# Reading a minibinder interface on a Chloroflexota flavodoxin

This site on a Chloroflexota flavodoxin posed a mixed chemical problem. A short helix and its neighbouring loops presented greasy side chains right beside charged groups and exposed backbone, and covering the former risks burying the latter without partners. All structures and binding outcomes here are computational predictions, and none comes from an assay.

Target sequence: MSQRILITYASRAGSTAEVAAAIGDALGARGFTVDTKPVAENQPVDGYQAVLIGSAVRMGQWLPEAVDYIKNHQQALNRVPVALFTVHMNNVGDDEESEKNRNTYMDAVRPLINPVGEAFFAGKMDFSRLSFLDRLTAKLVKAPEQDLRDWGRIRAWAEEIEPMLGPIK

Starting 70-residue binder: ERRRIRFTEKEFRELARAVREKYRELEREGDIDREDFFQLGFLFKILFELEKNGGQIPDFDYRDALFFLA

A model of the two together, with the target as the first chain:
């Protein structure tokens, strides 16, 4: 029997989708069969031994489509190991205040599930991927284009949580 | 990190026009949701302060605006 993992994610500008793909590649290299899908596809939990759920952050919270996916599948998600990852541009430092602020991003999710692992990854500001209004906002405040993603950290986290996702056949 | 925001008059006028045009588009469509409403409010506030301060806002950290982006 294949050892199937679902990675599902909510992404507005593509950065979270690329992080999800990198996590999937790392777990696939470890022997899992990994399906990586946006939450909009509403992939059922049935048939997966573990689920990873990722979201970007807007207005200080996980995206509502990611929270809705968890609500819609809550019972099934609570029967398997679940790991969560957040991709964000604010509060990316290692100091205590940044860590405290990052923990509030998941306030809507925490009462719904008890994850086996959580990670926070810095994201990417890429004007070509922003909506029109987001691009105007970035221009008006002179936000720099930059890619803060640490692919080494992302892969290391996939390896760290892998034992918690169940057996590899 | 805090820094000074500065625009030429041409850049300011073009950005202000783009923001106002987007607001009118969303208003006509009846499609201003909560995120768009707060984001537009922030944009108008920054435009107002830039106009009052000759195209500058001192002591601004663009990361305070990331709340609305990603």
């Amino acid at each position: 029997m294949s050892q199937r993992i679902l990675i599902t994610y909510a992404s507005r500008a593509g950065s979270t989708a690329e992080v999800a793909a990198a996590i999937g590649d790392a777990l696939g290299a470890r022997g899992f069969t990994v399906d990586t899908k946006p939450v909009a596809e509403n992939q059922p939990v049935d048939g997966y031994q573990a689920v990873l759920i990722g979201s970007a952050v807007r207005m200080g919270q996980w995206l509502p489509e990611a929270v809705d996916y968890i609500k819609n599948h809550q019972q099934a998600l609570n029967r398997v190991p679940v790991a969560l990852f957040t991709v964000h541009m604010n509060n990316v430092g290692d100091d205590e205040e940044s860590e405290k602020n990052r923990n509030t991003y998941m306030d809507a999710v925490r009462p719904l599930i008890n994850p086996v692992g959580e990670a926070f990854f810095a994201g990417k500001m890429d004007f070509s991927r922003l909506s029109f209004l987001d691009r105007l906002t970035a221009k008006l405040v002179k936000a720099p284009e930059q890619d803060l993603r640490d692919w080494g950290r992302i892969r290391a986290w996939a390896e760290e949580i892998e034992p918690m996702l169940g057996p590899i056949k | 990190e805090r820094r000074r925001i500065r625009f030429t008059e041409k850049e300011f006028r073009e950005l202000a026009r783009a923001v106002r045009e987007k607001y009118r588009e969303l208003e006509r469509e009846g499609d201003i949701d909560r995120e768009d409403f707060f984001q537009l409010g922030f944009l108008f506030k920054i435009l107002f302060e830039l106009e009052k301060n000759g195209g500058q806002i001192p002591d601004f950290d663009y990361r305070d605006a990331l709340f609305f982006l990603a």

At each step, a script made substitutions in the parent sequence, the best design so far. Substituted residues belong to the binder, and the partners they touched belong to the target.

## 1. p.Ala65Leu/p.Leu69Gly

Ala65, in the third helix, touched the target's Val141. Leu69, in the tail, lay against Met125, Asp134, Thr137 and Ala138 and hydrogen-bonded to Arg58 through its backbone. Swapping in this pair gave a weaker predicted binder, and it was dropped. The pose shifted, and both new residues only grazed the target. Glycine probably left a pocket empty, though Leu65 may have contributed.

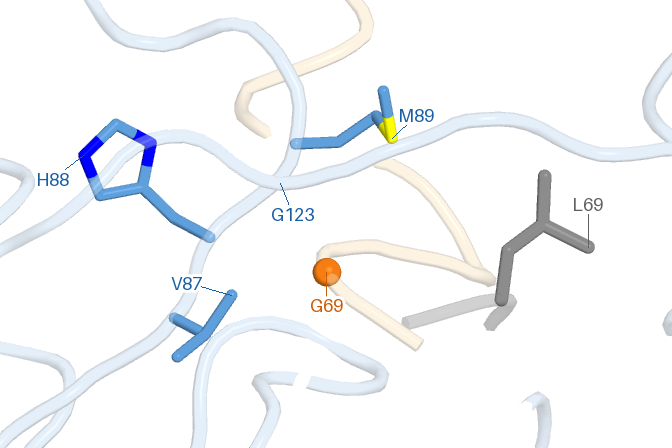
p.Leu69Gly near target Val87, His88 and Met89, with the old binder laid onto the new pose (old side chain gray, new orange, target blue). Only one of the repeated predictions is pictured each time, with dashes for its possible hydrogen bonds; the text follows the consensus of the predictions, so the two can differ.

## 2. p.Ile5Leu/p.Ala70Gln

Ile5, in the opening loop, rested on the target's Val141, while terminal Ala70 brushed Val57 and Met89. These substitutions shifted predicted binding favorably and entered the parent sequence. Leu5 reached Lys142 as well as Val141, and Gln70 lightly touched more loop surface, including His88 and Asn90. Either might have helped, although hydrogen bonds from binder residues 3 and 69 disappeared.

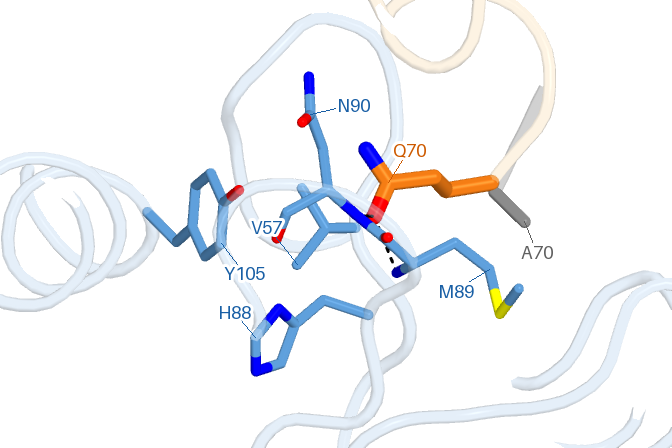
p.Ala70Gln beside target Val57, His88, Met89 and Asn90.

## 3. p.Leu66Tyr/p.Leu69Ile

Leu66, in the third helix, covered the target's Met89 and Asn90, and Leu69 occupied the pocket by Met125. This variant was likely a better binder than the parent sequence, which it replaced. Ile69 kept the same neighbours. Tyr66 added Met125 and hydrogen-bonded to Gln146, as the binder's Tyr62 had previously done. A ring with a polar tip plausibly suited this mixed surface, but neither substitution was tested alone.

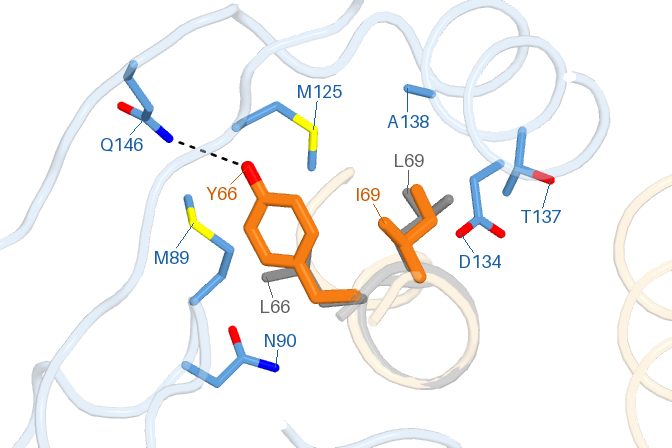
p.Leu66Tyr/p.Leu69Ile among target Met89, Met125, Thr137 and Gln146.

## 4. p.Tyr62Glu/p.Phe67Tyr

In the third helix, Tyr62 lay across the target's Val141, Ala143 and Pro144, while Phe67 met Met59 through both packing and a backbone hydrogen bond. With these substitutions, binding would probably be compromised, so the parent sequence stood. Tyr67 preserved its contacts and added a hydrogen bond, but Glu62 only skimmed Pro144. Trading a ring for a charge on that nonpolar patch was the likelier cost.

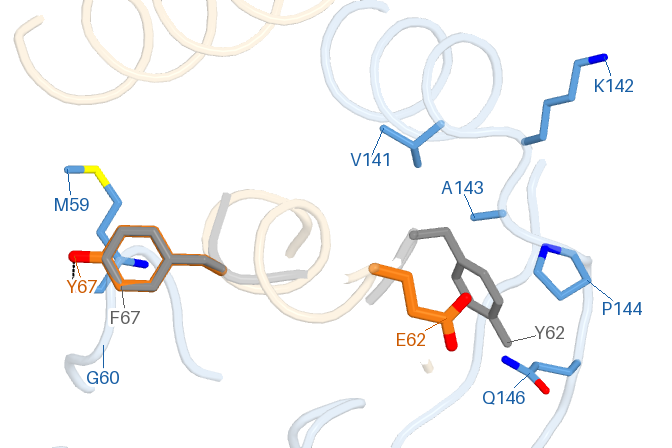
p.Tyr62Glu/p.Phe67Tyr with target Met59, Val141, Ala143 and Pro144.

## 5. p.Glu1Ser/p.Phe7Val

In the opening loop, Glu1 had no lasting partner, whereas Phe7 leaned on the target's Leu140 and Lys142. The computed comparison came out far worse, and the pair was discarded. Neither new residue held a contact, and the binder's Arg6 lost its backbone hydrogen bond to Lys142. Valine was probably too short to anchor the loop.

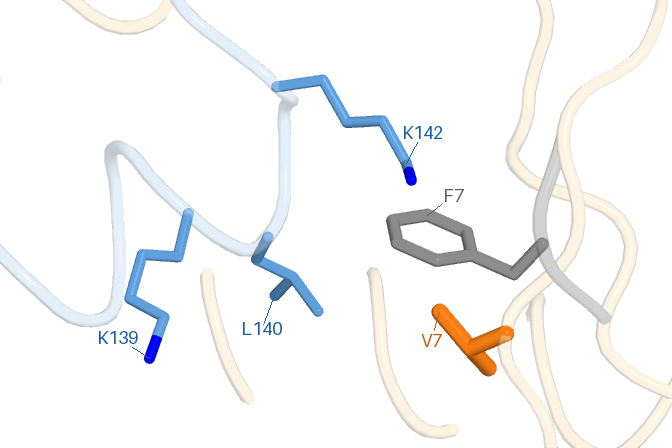
p.Phe7Val near target Lys139, Leu140 and Lys142.

## 6. p.Leu50Trp/p.Phe68His

Leu50, in the second helix, scarcely reached the target's Leu140, and Phe68, in the third, hydrogen-bonded to Arg58 through its backbone. Predicted binding showed a large loss relative to the parent sequence, which was kept. No reliable pose emerged, and the old contacts did not explain why.

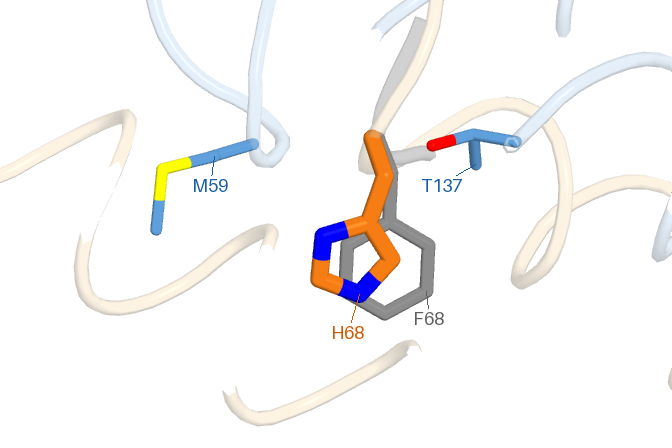
p.Phe68His near target Met59 and Thr137.

## 7. p.Phe67Met/p.Ile69Arg

Phe67 lay on the target's Met59, and Ile69 sat among Met125, Asp134, Thr137 and Ala138. Swapping in both produced a much weaker predicted binder, which was set aside. Its placement was uncertain. A long, charged arginine probably fitted poorly in the largely nonpolar pocket, though losing the ring at 67 could also have mattered.

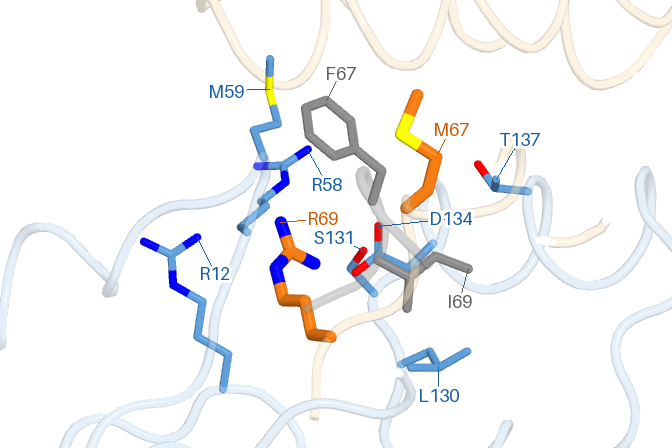
p.Phe67Met/p.Ile69Arg laid onto the earlier pose, near target Arg58, Met59, Asp134 and Thr137.

## 8. p.Arg34Thr/p.Phe68Val

Arg34, in the second helix, had no regular partner, and Phe68 offered its backbone to the target's Arg58. These substitutions shifted predicted binding very unfavorably and were not retained. Thr34 made no steady contact, while Val68 kept the hydrogen bond and even touched Met59, so contacts explained little. Perhaps the phenyl ring had supported the binder's own fold.

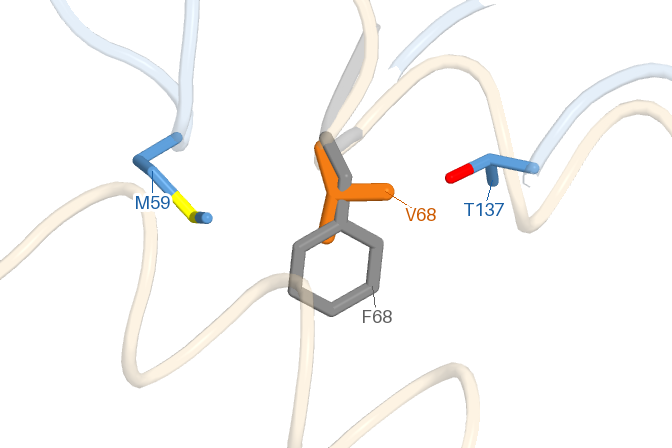
p.Phe68Val near target Met59 and Thr137.

## 9. p.Asp36Trp/p.Gln39Trp

Both second-helix residues touched the target's Leu133. Asp36 also formed a salt bridge with Arg58, and Gln39 hydrogen-bonded to Arg58, Asp134 and Thr137. The variant was likely a far poorer binder and was abandoned. It had no dependable pose. Two bulky indoles presumably crowded this polar cluster without replacing its bonds.

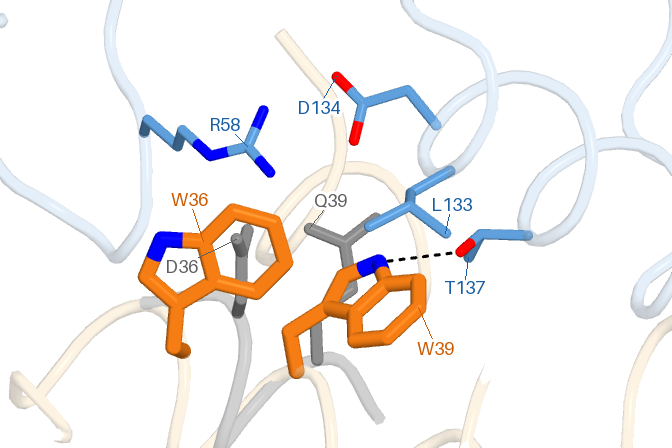
p.Asp36Trp/p.Gln39Trp beside target Arg58, Leu133, Asp134 and Thr137.

## 10. p.Arg6Met/p.Leu47Val

Arg6, in the opening loop, hydrogen-bonded through its backbone to the target's Lys142, and Leu47, in the second helix, touched Leu140. With this pair, binding would probably be about unchanged, and the parent sequence stayed. Both contacts survived, suggesting that position 6 worked through its main chain and that a smaller hydrophobic residue sufficed at 47.

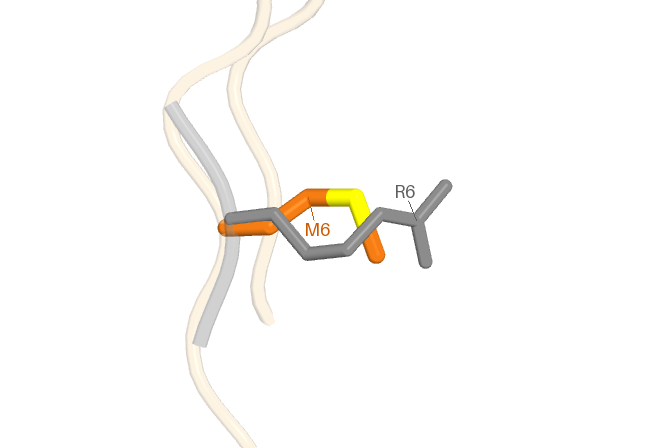
p.Arg6Met, with no target residue close enough to draw.

## 11. p.Arg63Leu/p.Ile69Asp

Arg63, in the third helix, just brushed the target's Asn90, while Ile69 filled the pocket by Met125. Against the parent sequence, the prediction was much worse, and the pair was dropped. No convincing complex formed in the model. Burying a carboxylate near the target's Asp134 would be costly, consistent with the glycine and arginine variants, although Leu63 was never tried separately.

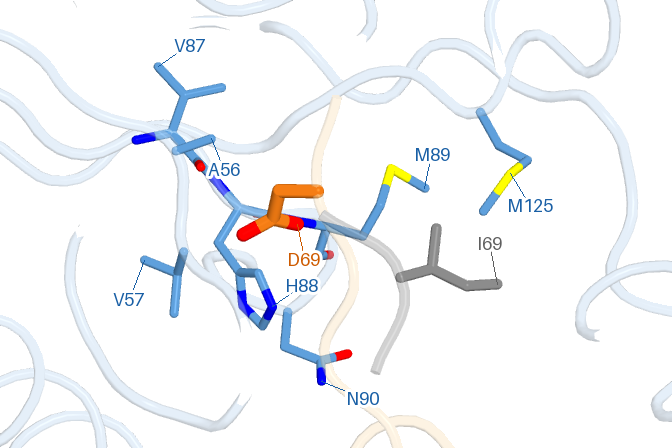
p.Ile69Asp laid onto the earlier pose, near target His88, Met89 and Met125.

## 12. p.Gln39Phe/p.Ile46Val

In the second helix, Gln39 bridged the target's Arg58, Asp134 and Thr137, and Ile46 pressed on Leu140. The computed result was a large loss in binding, leaving the parent sequence in place. The pose was unresolved. Phenylalanine could make none of the amide's hydrogen bonds, and valine may have loosened the packing too.

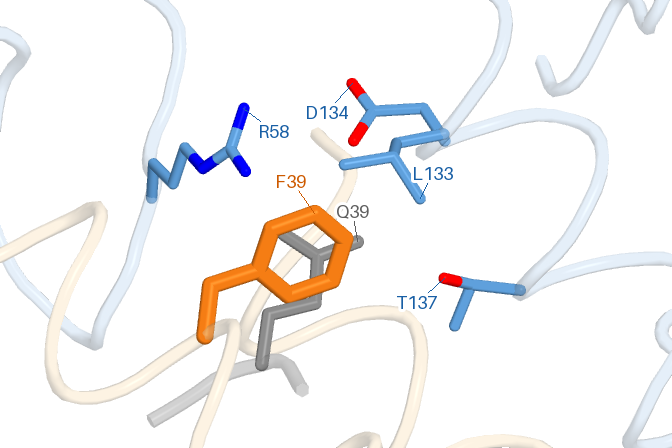
p.Gln39Phe facing target Arg58, Asp134 and Thr137.

## 13. p.Leu5Tyr/p.Glu11Pro

Leu5 contacted the target's Val141 and Lys142, while Glu11, in the first helix, only approached Lys142. Swapping in this pair left a far weaker predicted binder, which went no further. Tyr5 retained only Lys142, and Pro11 had no stable contact. The ring may have fitted badly, or proline, lacking a backbone NH, may have disturbed the helix.

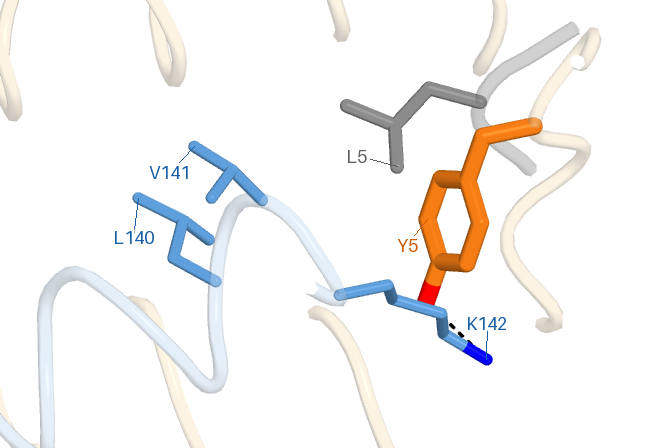
p.Leu5Tyr beside target Leu140, Val141 and Lys142.

## 14. p.Phe7Arg/p.Gln39Arg

Phe7 covered the target's Leu140 and Lys142, and Gln39 sat in the polar cluster around Arg58. Placed in the parent sequence, these substitutions shifted predicted binding sharply for the worse and were rejected. No trustworthy pose was found. Each arginine would have brought positive charge near a positive target residue, a plausible source of repulsion.

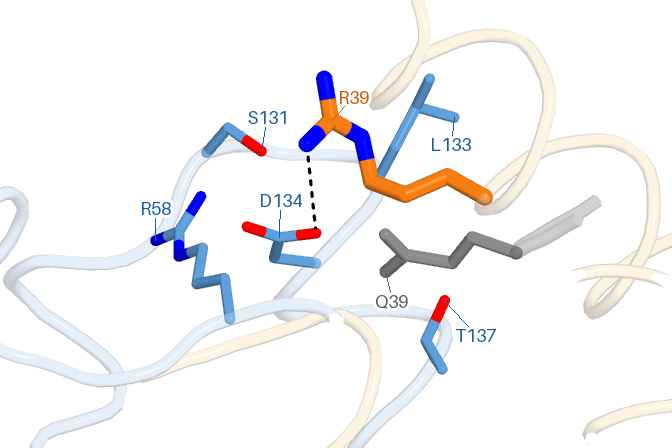
p.Gln39Arg near target Arg58, Asp134 and Thr137.

## 15. p.Leu15Ile/p.Phe67Tyr

Leu15, in the first helix, touched the target's Leu140, and Phe67 both packed against and hydrogen-bonded to Met59. The variant was likely a better binder and became the parent sequence. Both positions kept their partners. Elsewhere, the binder's Lys22 took over the target's Leu136 from Ala18, and its Arg63 gained a backbone hydrogen bond to Asn90. Subtle repacking may explain the gain, and the tolerance of Tyr67 pointed further to Glu62 as the liability in step 4.

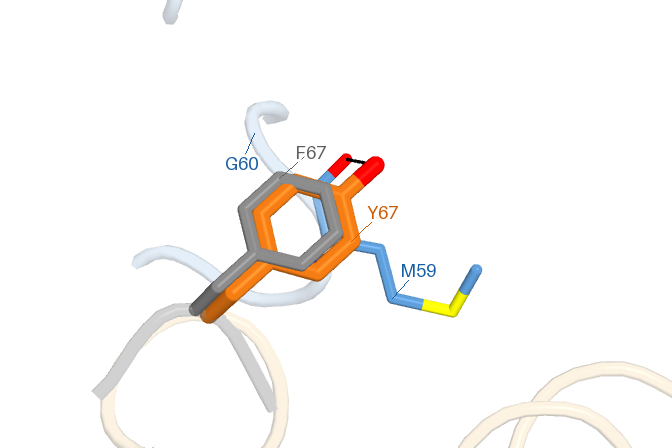
p.Phe67Tyr beside target Met59 and Gly60.

## 16. p.Phe7Asp/p.Ala65Ile

Phe7 rested on the target's Leu140 and Lys142, and little Ala65 sat against Val141. With these substitutions, binding would probably be severely compromised, so they were not adopted. The binder could not be placed reliably. Aspartate removed a hydrophobic ring, while isoleucine, like leucine earlier, may have been too large at 65.

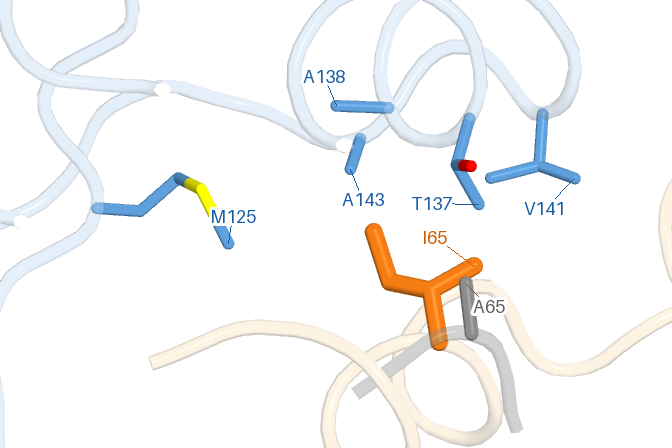
p.Ala65Ile near target Thr137, Ala138 and Val141.

## 17. p.Leu43Tyr/p.Phe68Met

Leu43, in the second helix, nestled against the target's Thr137 and Leu140, and the backbone of Phe68 bonded to Arg58. The prediction was far worse than for the parent sequence, which was retained. The pose was again uncertain. Tyrosine may have crowded the target helix, and every variant lacking Phe68 had fared badly, though always with a second substitution.

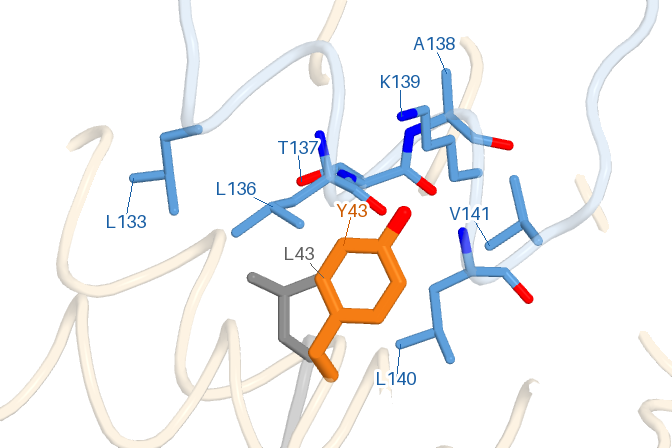
p.Leu43Tyr laid onto the earlier pose, near target Leu133, Thr137 and Leu140.

## What this target wants from a binder

The best design came from step 15 and carried p.Ile5Leu/p.Leu15Ile/p.Leu66Tyr/p.Phe67Tyr/p.Leu69Ile/p.Ala70Gln. It was predicted to bind far better than the start, with a confidently modelled interface.

Final sequence: ERRRLRFTEKEFREIARAVREKYRELEREGDIDREDFFQLGFLFKILFELEKNGGQIPDFDYRDAYYFIQ

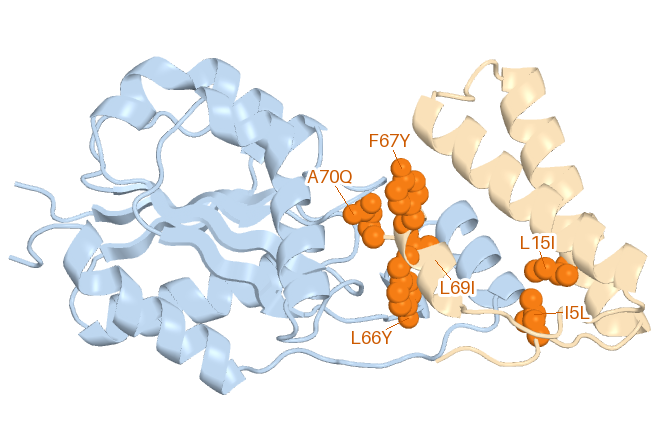
The final complex, with the target pale blue, the binder pale orange and the changed side chains as orange spheres.

The predictions favor a hydrophobic cover over the target's Leu140 and Val141, supplied by the binder's Leu5, Phe7, Ile15, Phe42, Leu43, Ile46 and Tyr62, with a small residue at 65. They favor leucine or isoleucine at 69 for the pocket by the target's Met125, tyrosine at 66 and 67 over its Met89 and Met59, and phenylalanine at 68.

Among polar contacts, they favor keeping the binder's Gln39, whose amide both donates and accepts hydrogen bonds, against the target's Arg58, Asp134 and Thr137. Terminal Gln70 ended up hydrogen-bonded to the target's Val57 and Asp134, while binder positions 6 and 47 appeared tolerant.

They disfavor charge at binder positions 7, 62 and 69, shrinking 7 or 69, and extra bulk at 39, 43 or 65. Because substitutions always came in pairs, each of these preferences remains an inference.